Researcher: The target is a polymerase nucleotidyl transferase domain-containing protein from Natrialbaceae, possibly just one domain of it: MRDTAPHGAAGSGPGTGGDADAADAFAERVRAEHGDAIRDLVVFGDAVRGDRDVHAEAEVLIVLEEEDEERERQLEALAETVGAEYGVVFSPYVLPADRVEKREEHPLLQRAFAEGRSYV

The starting minibinder is: SDPELDRKFAREPLRAYVIAVVRERMNGGGDEAEFRAVVEIVKADPELASRLPPHMAELIRRQ

Co-folded model of the target and the binder:
Amino acid sequence: MRDTAPHGAAGSGPGTGGDADAADAFAERVRAEHGDAIRDLVVFGDAVRGDRDVHAEAEVLIVLEEEDEERERQLEALAETVGAEYGVVFSPYVLPADRVEKREEHPLLQRAFAEGRSYV
Amino acid sequence: SDPELDRKFAREPLRAYVIAVVRERMNGGGDEAEFRAVVEIVKADPELASRLPPHMAELIRRQ
């Protein structure tokens, strides 16, 4: 059984309410359109470019069951679509699971798994 | 493997910054000098250009 509606951050809270809504929307779309291919979707990062009027950025690690370049581009395009709707710029990092497992020491992956919130 | 992974991850922050700057410009705001700098960055990097939303890539091509 999975959680049905978490909107609080587990490791780092979104600085704006829009980030949480955007992450929920993106995760819902990914599950609907790619669900069988996704092992994990982890939203992390809360950096905001605070000195200018720049939309919030949300980093998202997407772990695929298998390497798939076409699906990666589709996921990137979907992130752009959802991000525009919510005023958020997603930074998607798409990797197959076997590469994540072989590179667990990579600093970005360490941050994602230590600070991020899984939506899958 | 590692060099390709590092290169891939390094590109995403730049892409996000470009999208944010161009989106501000399309909304009628933003810093003109910053927008022009972003245009030059994207024109120098066809792979980055290919990963932008099509309307933004077209706007940049016309600059």

What is the site like?

Modeller: A target helix presents acidic Glu72, Glu76 and Glu80, followed by small Gly83 and Ala84. Beside it, a strand from Val89 to Leu95 offers backbone hydrogen bonds and hydrophobic side chains. The target's His55, Arg99, Arg103 and His106 also line the site. All structures and outcomes here are computed predictions, untested by experiment.

Researcher: Predict the consequence of isoleucine 19 to phenylalanine, in the binder's first helix, for target engagement.

Modeller: Engagement is predicted to weaken. Neither the starting design nor this mutant can be placed reliably on the target, so contacts cannot explain why. Ile19 stays.

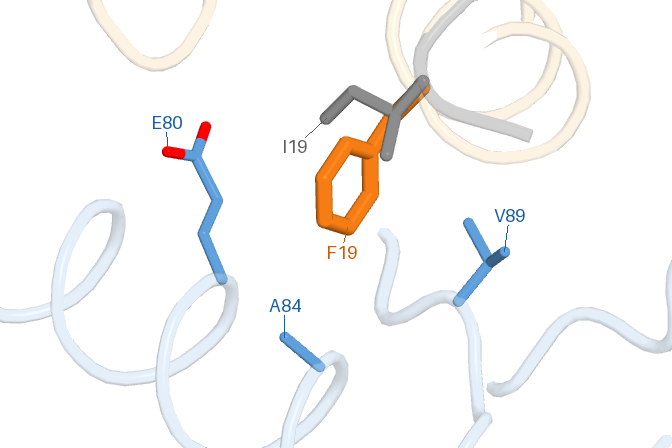
Isoleucine 19 to phenylalanine, with the old side chain gray, the new one orange, and target Glu80, Ala84 and Val89 blue. Dashes in these pictures mark polar contacts in a single prediction; the discussion ignores those that don't recur across predictions.

Researcher: Does alanine 16 to serine, in the same helix, leave binding intact?

Modeller: Yes, and predicted binding improves. The binder now has a defined position, with Ser16 hydrogen bonding to target Ser91 and the backbone of target Phe90. The added hydroxyl plausibly fixes the helix against the strand while taking little room. This becomes the best design so far, the base for the next mutant.

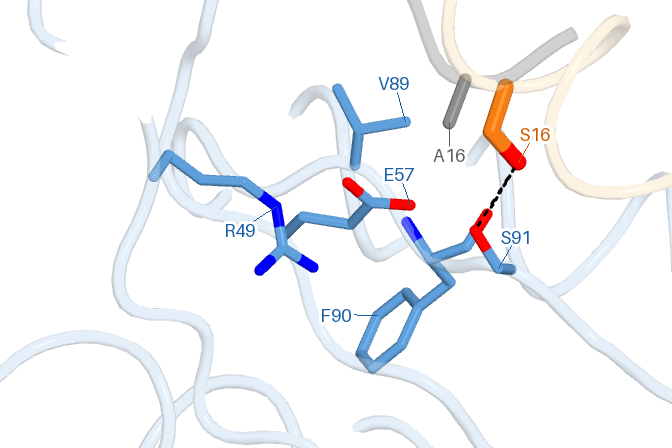
Alanine 16 to serine, with target Arg49, Glu57, Val89, Phe90 and Ser91.

Researcher: With Ser16 present, comment on whether isoleucine 19 to phenylalanine favours or disfavours binding.

Modeller: It strongly disfavours binding in the prediction. Ile19 only grazes target Glu80, yet the substitution leaves the binder's placement uncertain. The larger ring may not fit among its present neighbours, and it is dropped.

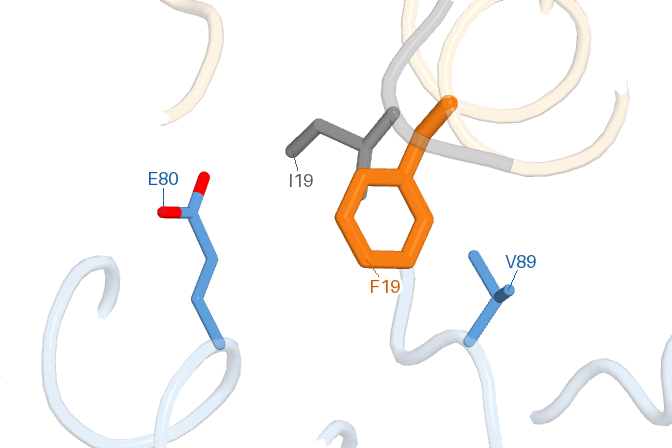
Isoleucine 19 to phenylalanine, with target Glu80 and Val89.

Researcher: Help me understand how glutamate 12 to glutamine, arginine 23 to tyrosine and alanine 44 to serine together affect recognition.

Modeller: Predicted recognition suffers badly, and none is kept. In the first helix, Glu12 lies along the target strand, close to the like charge of target Glu76. Further along, Arg23 forms a salt bridge with target Glu80, rests against target Ala84 and hydrogen bonds to the target's Val88 backbone. Ala44, in the second helix, has no lasting contact. The mutant has no dependable placement, perhaps through losing the arginine, though the mutations are not separated.

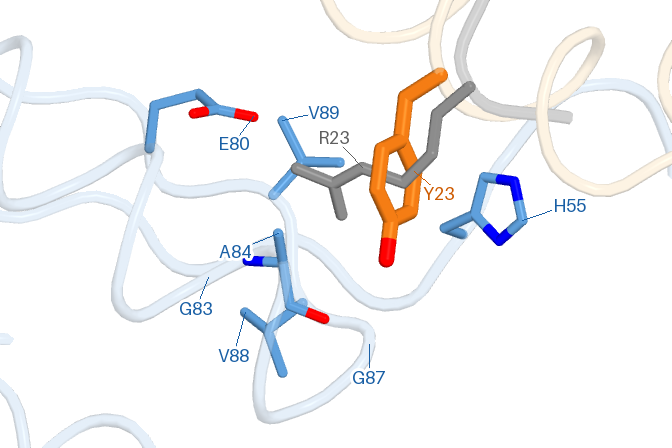
Arginine 23 to tyrosine, overlaid on the earlier design's pose, with target Glu80, Ala84 and Val88.

Researcher: What do you predict for leucine 5 to methionine, arginine 23 to lysine and aspartate 31 to serine?

Modeller: Much weaker engagement is expected, so all are discarded. Leu5, early in the first helix, contacts target Leu95 and Arg103, while Asp31 is a loop residue without a steady partner. The binding arrangement again becomes uncertain. Lysine keeps the charge but lacks arginine's branched hydrogen-bonding group, which may matter, as may altered packing at position 5.

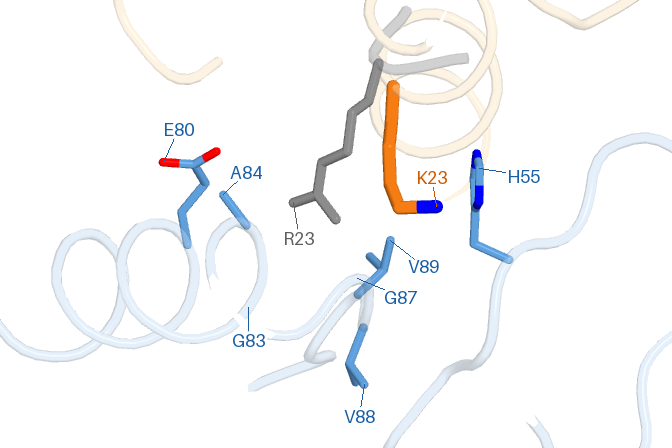
Arginine 23 to lysine, overlaid on the earlier design's pose, with target Glu80, Ala84 and Val88.

Researcher: Do arginine 23 to leucine, glutamate 34 to alanine and isoleucine 41 to leucine leave binding intact?

Modeller: No, they severely impair modelled binding and are dropped. No clear arrangement emerges. Glu34 and Ile41, in the second helix, make no consistent target contact, so suspicion falls on position 23, where leucine cannot supply arginine's polar bonds. Effects on the binder's fold remain possible.

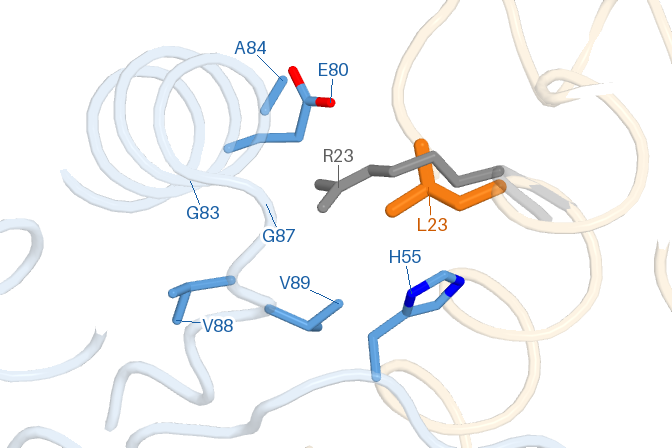
Arginine 23 to leucine, overlaid on the earlier design's pose, with target Glu80, Ala84 and Val88.

Researcher: Does arginine 15 to lysine, in the first helix, favour or disfavour binding?

Modeller: It is predicted to do neither. Arg15 brushes target Glu76 and Pro92, whereas lysine forms a salt bridge with that glutamate. Binder Leu5 and Ile19 gain contact with target His106 and Val89 respectively, while binder Glu12 loses target Ser91. An extra salt bridge need not bring a net gain, and Arg15 stays.

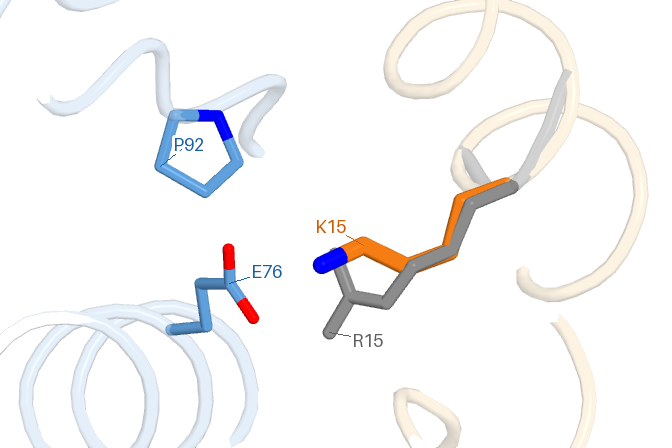
Arginine 15 to lysine, with target Glu76 and Pro92.

Researcher: I wonder how glutamate 12 to glutamine and the binder's histidine 55 to alanine affect recognition.

Modeller: Computed recognition improves, and both are carried forward. Gln12 still lies against target Pro92 and Tyr93, though no longer Ser91, and its neutral amide plausibly relieves repulsion from target Glu76. Binder position 55, in the third helix, has no stable target contact either way, but could contribute indirectly.

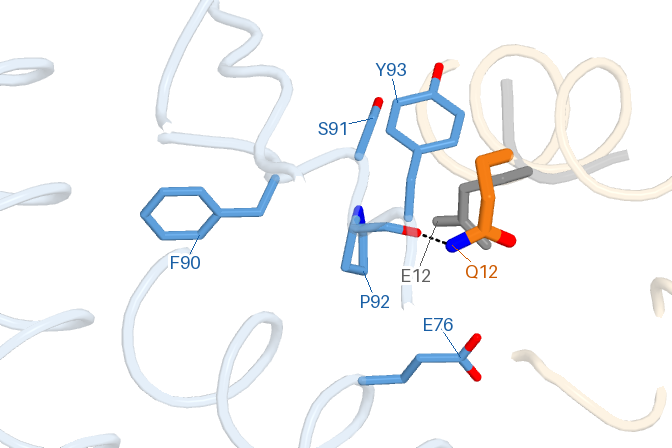
Glutamate 12 to glutamine, with target Glu76, Ser91, Pro92 and Tyr93.

Researcher: Predict the consequence of isoleucine 19 to methionine with arginine 25 to tyrosine.

Modeller: Weaker engagement is predicted, so neither is kept. Ile19 skims target Glu80 and Val89, while methionine presses against Glu80. Position 25, also in the first helix, has no steady partner before or after. Binder Arg15 gains a salt bridge to target Glu76, but binder Ala20 leaves target His55 and binder Arg23 loses its bond to the target's Val88 backbone. Those losses may outweigh the gains.

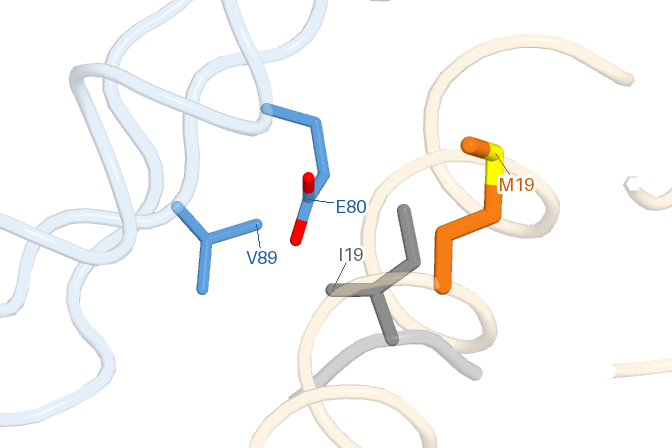
Isoleucine 19 to methionine, with target Glu80 and Val89.

Researcher: Does arginine 23 to tyrosine alone leave binding intact?

Modeller: No, predicted binding falls sharply, and Arg23 stays. Without the arginine's links to target Glu80, Ala84 and Val88, the binder has no settled position. This single mutation suggests that the present design depends on that polar anchor.

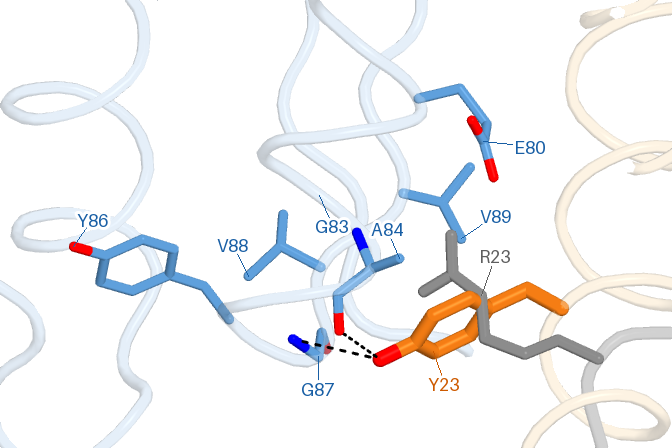
Arginine 23 to tyrosine, with target Glu80, Ala84, Gly87 and Val88.

Researcher: Comment on whether valine 42 to alanine, in the second helix, favours or disfavours binding.

Modeller: It favours modelled binding and joins the best design so far. Neither side chain touches the target consistently, although Arg51, in a binder loop, now meets target Arg73. The smaller residue might let the binder's helices settle differently, but the contacts do not really explain the gain.

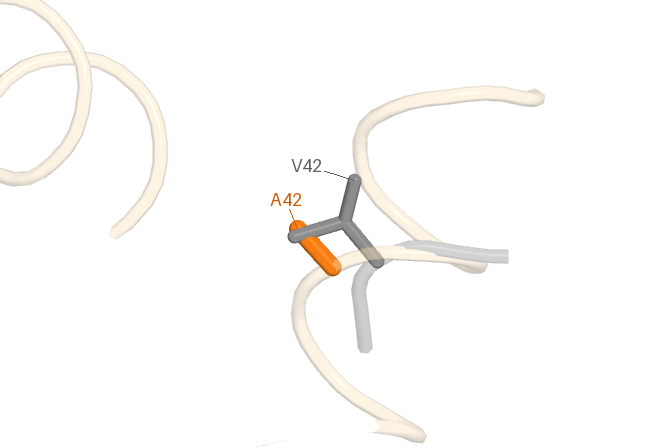
Valine 42 to alanine, with no target residue close enough to draw.

Researcher: How do arginine 15 to asparagine and tyrosine 17 to isoleucine, both in the first helix, affect recognition?

Modeller: Recognition is predicted to suffer greatly, and both are dropped. Arg15 only lightly contacts target Glu76 and Pro92, and Tyr17 has no regular target partner, yet the mutant cannot be placed reliably. Lost positive charge near the acidic helix or a destabilised binder could be responsible.

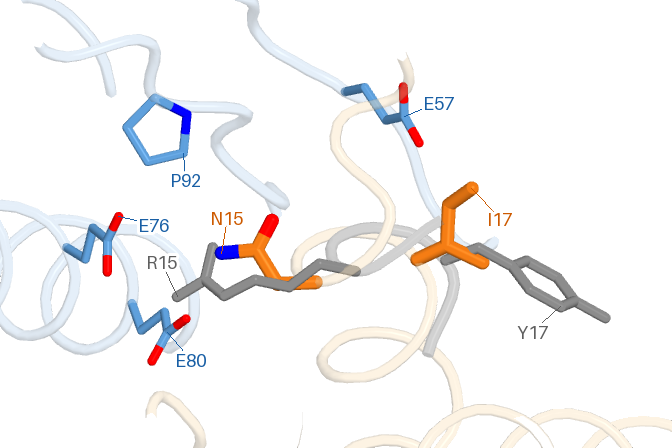
Arginine 15 to asparagine and tyrosine 17 to isoleucine, overlaid on the earlier design's pose, with target Glu57, Glu76, Glu80 and Pro92.

Researcher: What is the consequence of proline 13 to arginine with alanine 20 to serine?

Modeller: Stronger engagement is expected, and both are kept. Pro13 grazes target Tyr93, whereas Arg13 sits near the like charge of target Arg111. Position 20 trades target His55 for Val89. Binder Ser16 recovers its bond to the target's Phe90 backbone, while binder Gln12 loses an intermittent contact with target Ser91. Removing proline may steady the first helix enough to offset repulsion, but Ser20 could equally contribute.

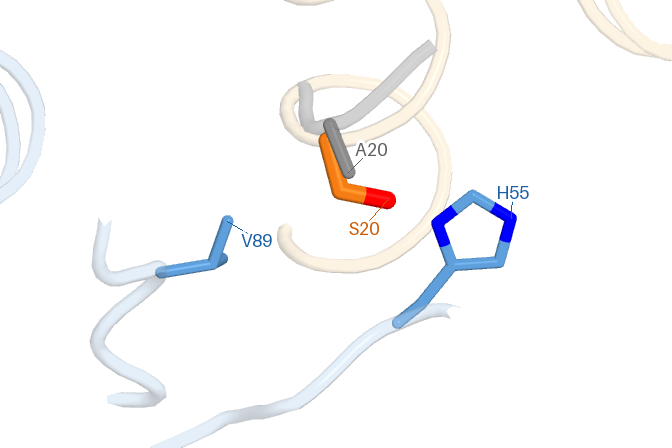
Alanine 20 to serine, with target His55 and Val89.

Researcher: On this background, does isoleucine 19 to phenylalanine leave binding intact?

Modeller: No, it greatly impairs computed binding and is not kept. Ile19 rests on target Glu80, and the ring reaches target Val89 as well, but binder Arg23 loses its salt bridge to Glu80. Positions 19 and 23 are one helical turn apart, so these large side chains may compete for space.

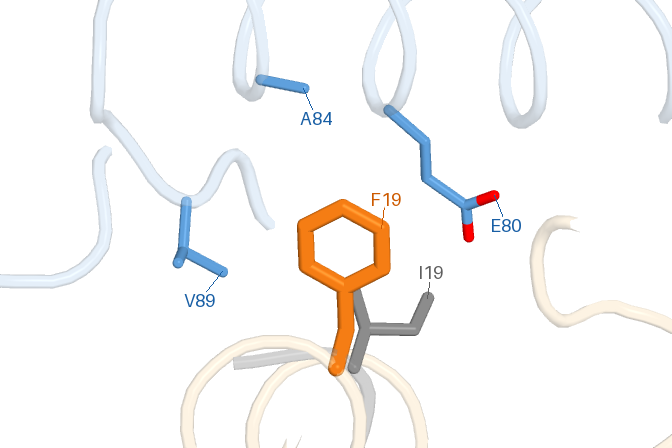
Isoleucine 19 to phenylalanine, with target Glu80, Ala84 and Val89.

Researcher: Do isoleucine 19 to phenylalanine, arginine 23 to tyrosine and glutamate 34 to alanine together favour or disfavour binding?

Modeller: They strongly favour predicted binding, giving the best design so far. Where isoleucine met only target Glu80, Phe19 covers target Glu80, Gly83, Ala84 and Val89. Tyr23 gives up arginine's salt bridge and backbone bonds to lie against target Ala84 and Gly87. Ala34 loses glutamate's hydrogen bond to target His55. Elsewhere, binder Gln12 regains target Ser91 and binder Arg15 loses packing against target Glu76. Binder Arg51 gains target Glu76 and Ala77 and escapes the charge of target Arg73.

Each aromatic mutation alone is predicted to be very harmful, so they appear to depend on each other. Removing arginine may make room for phenylalanine, letting both rings cover a flat glycine and alanine surface. Ala34's share is not isolated.

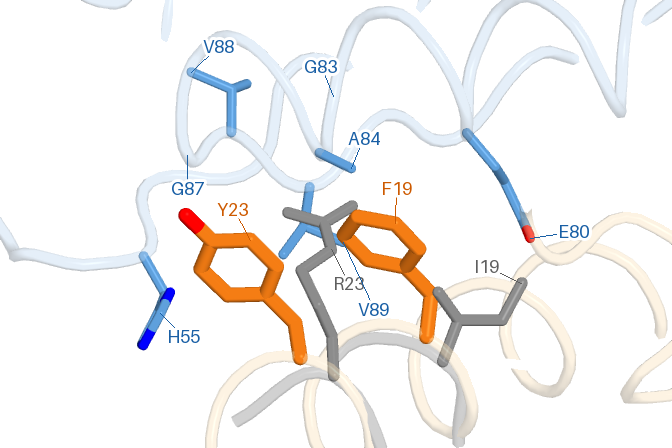
Arginine 23 to tyrosine and isoleucine 19 to phenylalanine, with target Glu80, Gly83, Ala84, Gly87 and Val89.

Researcher: Help me understand the effect of leucine 52 to glutamate, in a binder loop, on recognition.

Modeller: Modelled recognition suffers, so Leu52 stays. Both residues hydrogen bond through their backbone to target Glu80, and glutamate adds contact with target Ala77. Binder Arg13 and Pro53 gain target Tyr93 and Ala84 respectively. However, binder Arg51, while gaining a backbone bond to target Glu80, loses its packing against target Arg73, Glu76 and Ala77. A negative charge beside this acidic helix may shift the loop.

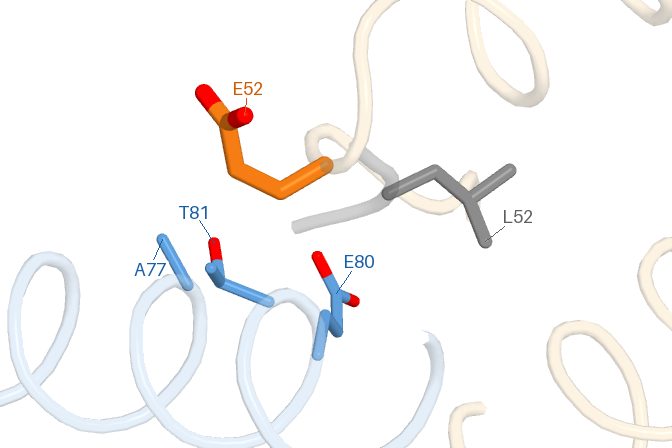
Leucine 52 to glutamate, with target Ala77, Glu80 and Thr81.

Researcher: Predict the consequence of phenylalanine 9 to valine, in the first helix.

Modeller: Essentially no change in engagement is predicted. Phe9 touches target Tyr93, Leu95, His106 and Leu108. Valine retains only Tyr93, and binder Leu5 loses target Arg103. The contacts do not explain why this costs so little. With no gain, Phe9 stays.

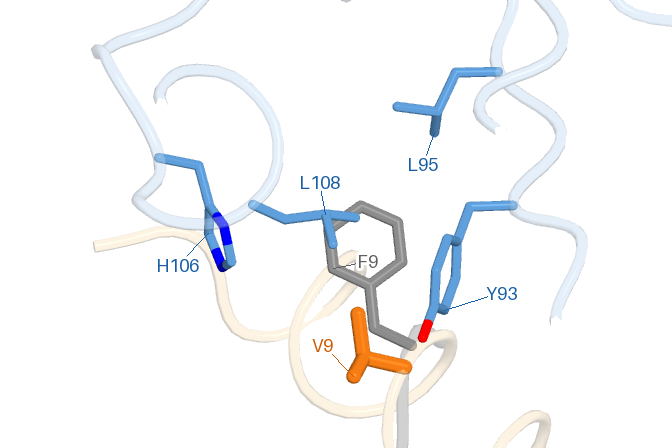
Phenylalanine 9 to valine, with target Tyr93, Leu95, His106 and Leu108.

Researcher: Which design is best overall?

Modeller: The one carrying Gln12, Arg13, Ser16, Phe19, Ser20, Tyr23, Ala34, Ala42 and Ala55. It has a confidently modelled interface and far better predicted binding than the start. Its sequence is: SDPELDRKFARQRLRSYVFSVVYERMNGGGDEAAFRAVVEIAKADPELASRLPPAMAELIRRQ

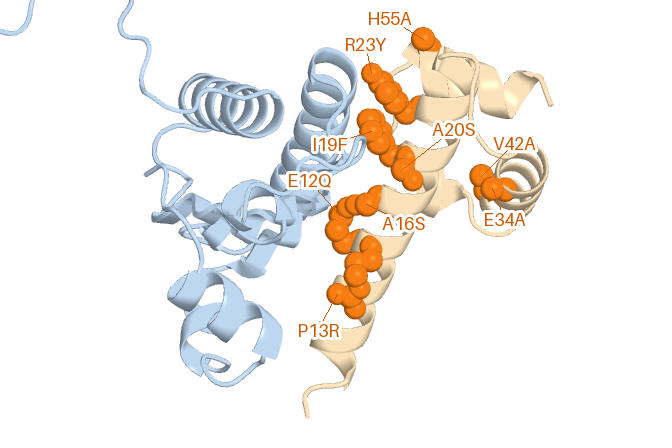
The final complex, with the target pale blue, the binder pale orange and side chains that differ from the start as orange spheres.

Researcher: What does this target want from a binder?

Modeller: The predictions favour an interface carried by the first helix. They prefer a small hydrogen-bonding serine at 16 against the target strand, and paired aromatics at 19 and 23 over the patch around target Ala84. Neutral glutamine at 12 appears to suit nearby target Glu76, though it never occurs as a lone mutation.

Complementary charges surround this centre in the final model. Binder Asp2 pairs with target Arg99 and Arg103, binder Glu4 with target Arg99, binder Lys8 with target Glu72, and binder Arg15 and Arg51 with target Glu76. Hydrophobic binder Leu5 and Phe9 cover target Leu95. Valine at 9 and lysine at 15 look tolerated where tried.

The predictions argue against glutamate at 52, asparagine at 15 combined with isoleucine at 17, methionine at 19 combined with tyrosine at 25, and either aromatic at 19 or 23 without the other. With isoleucine at 19 they favour keeping arginine at 23, so those two positions are best designed together.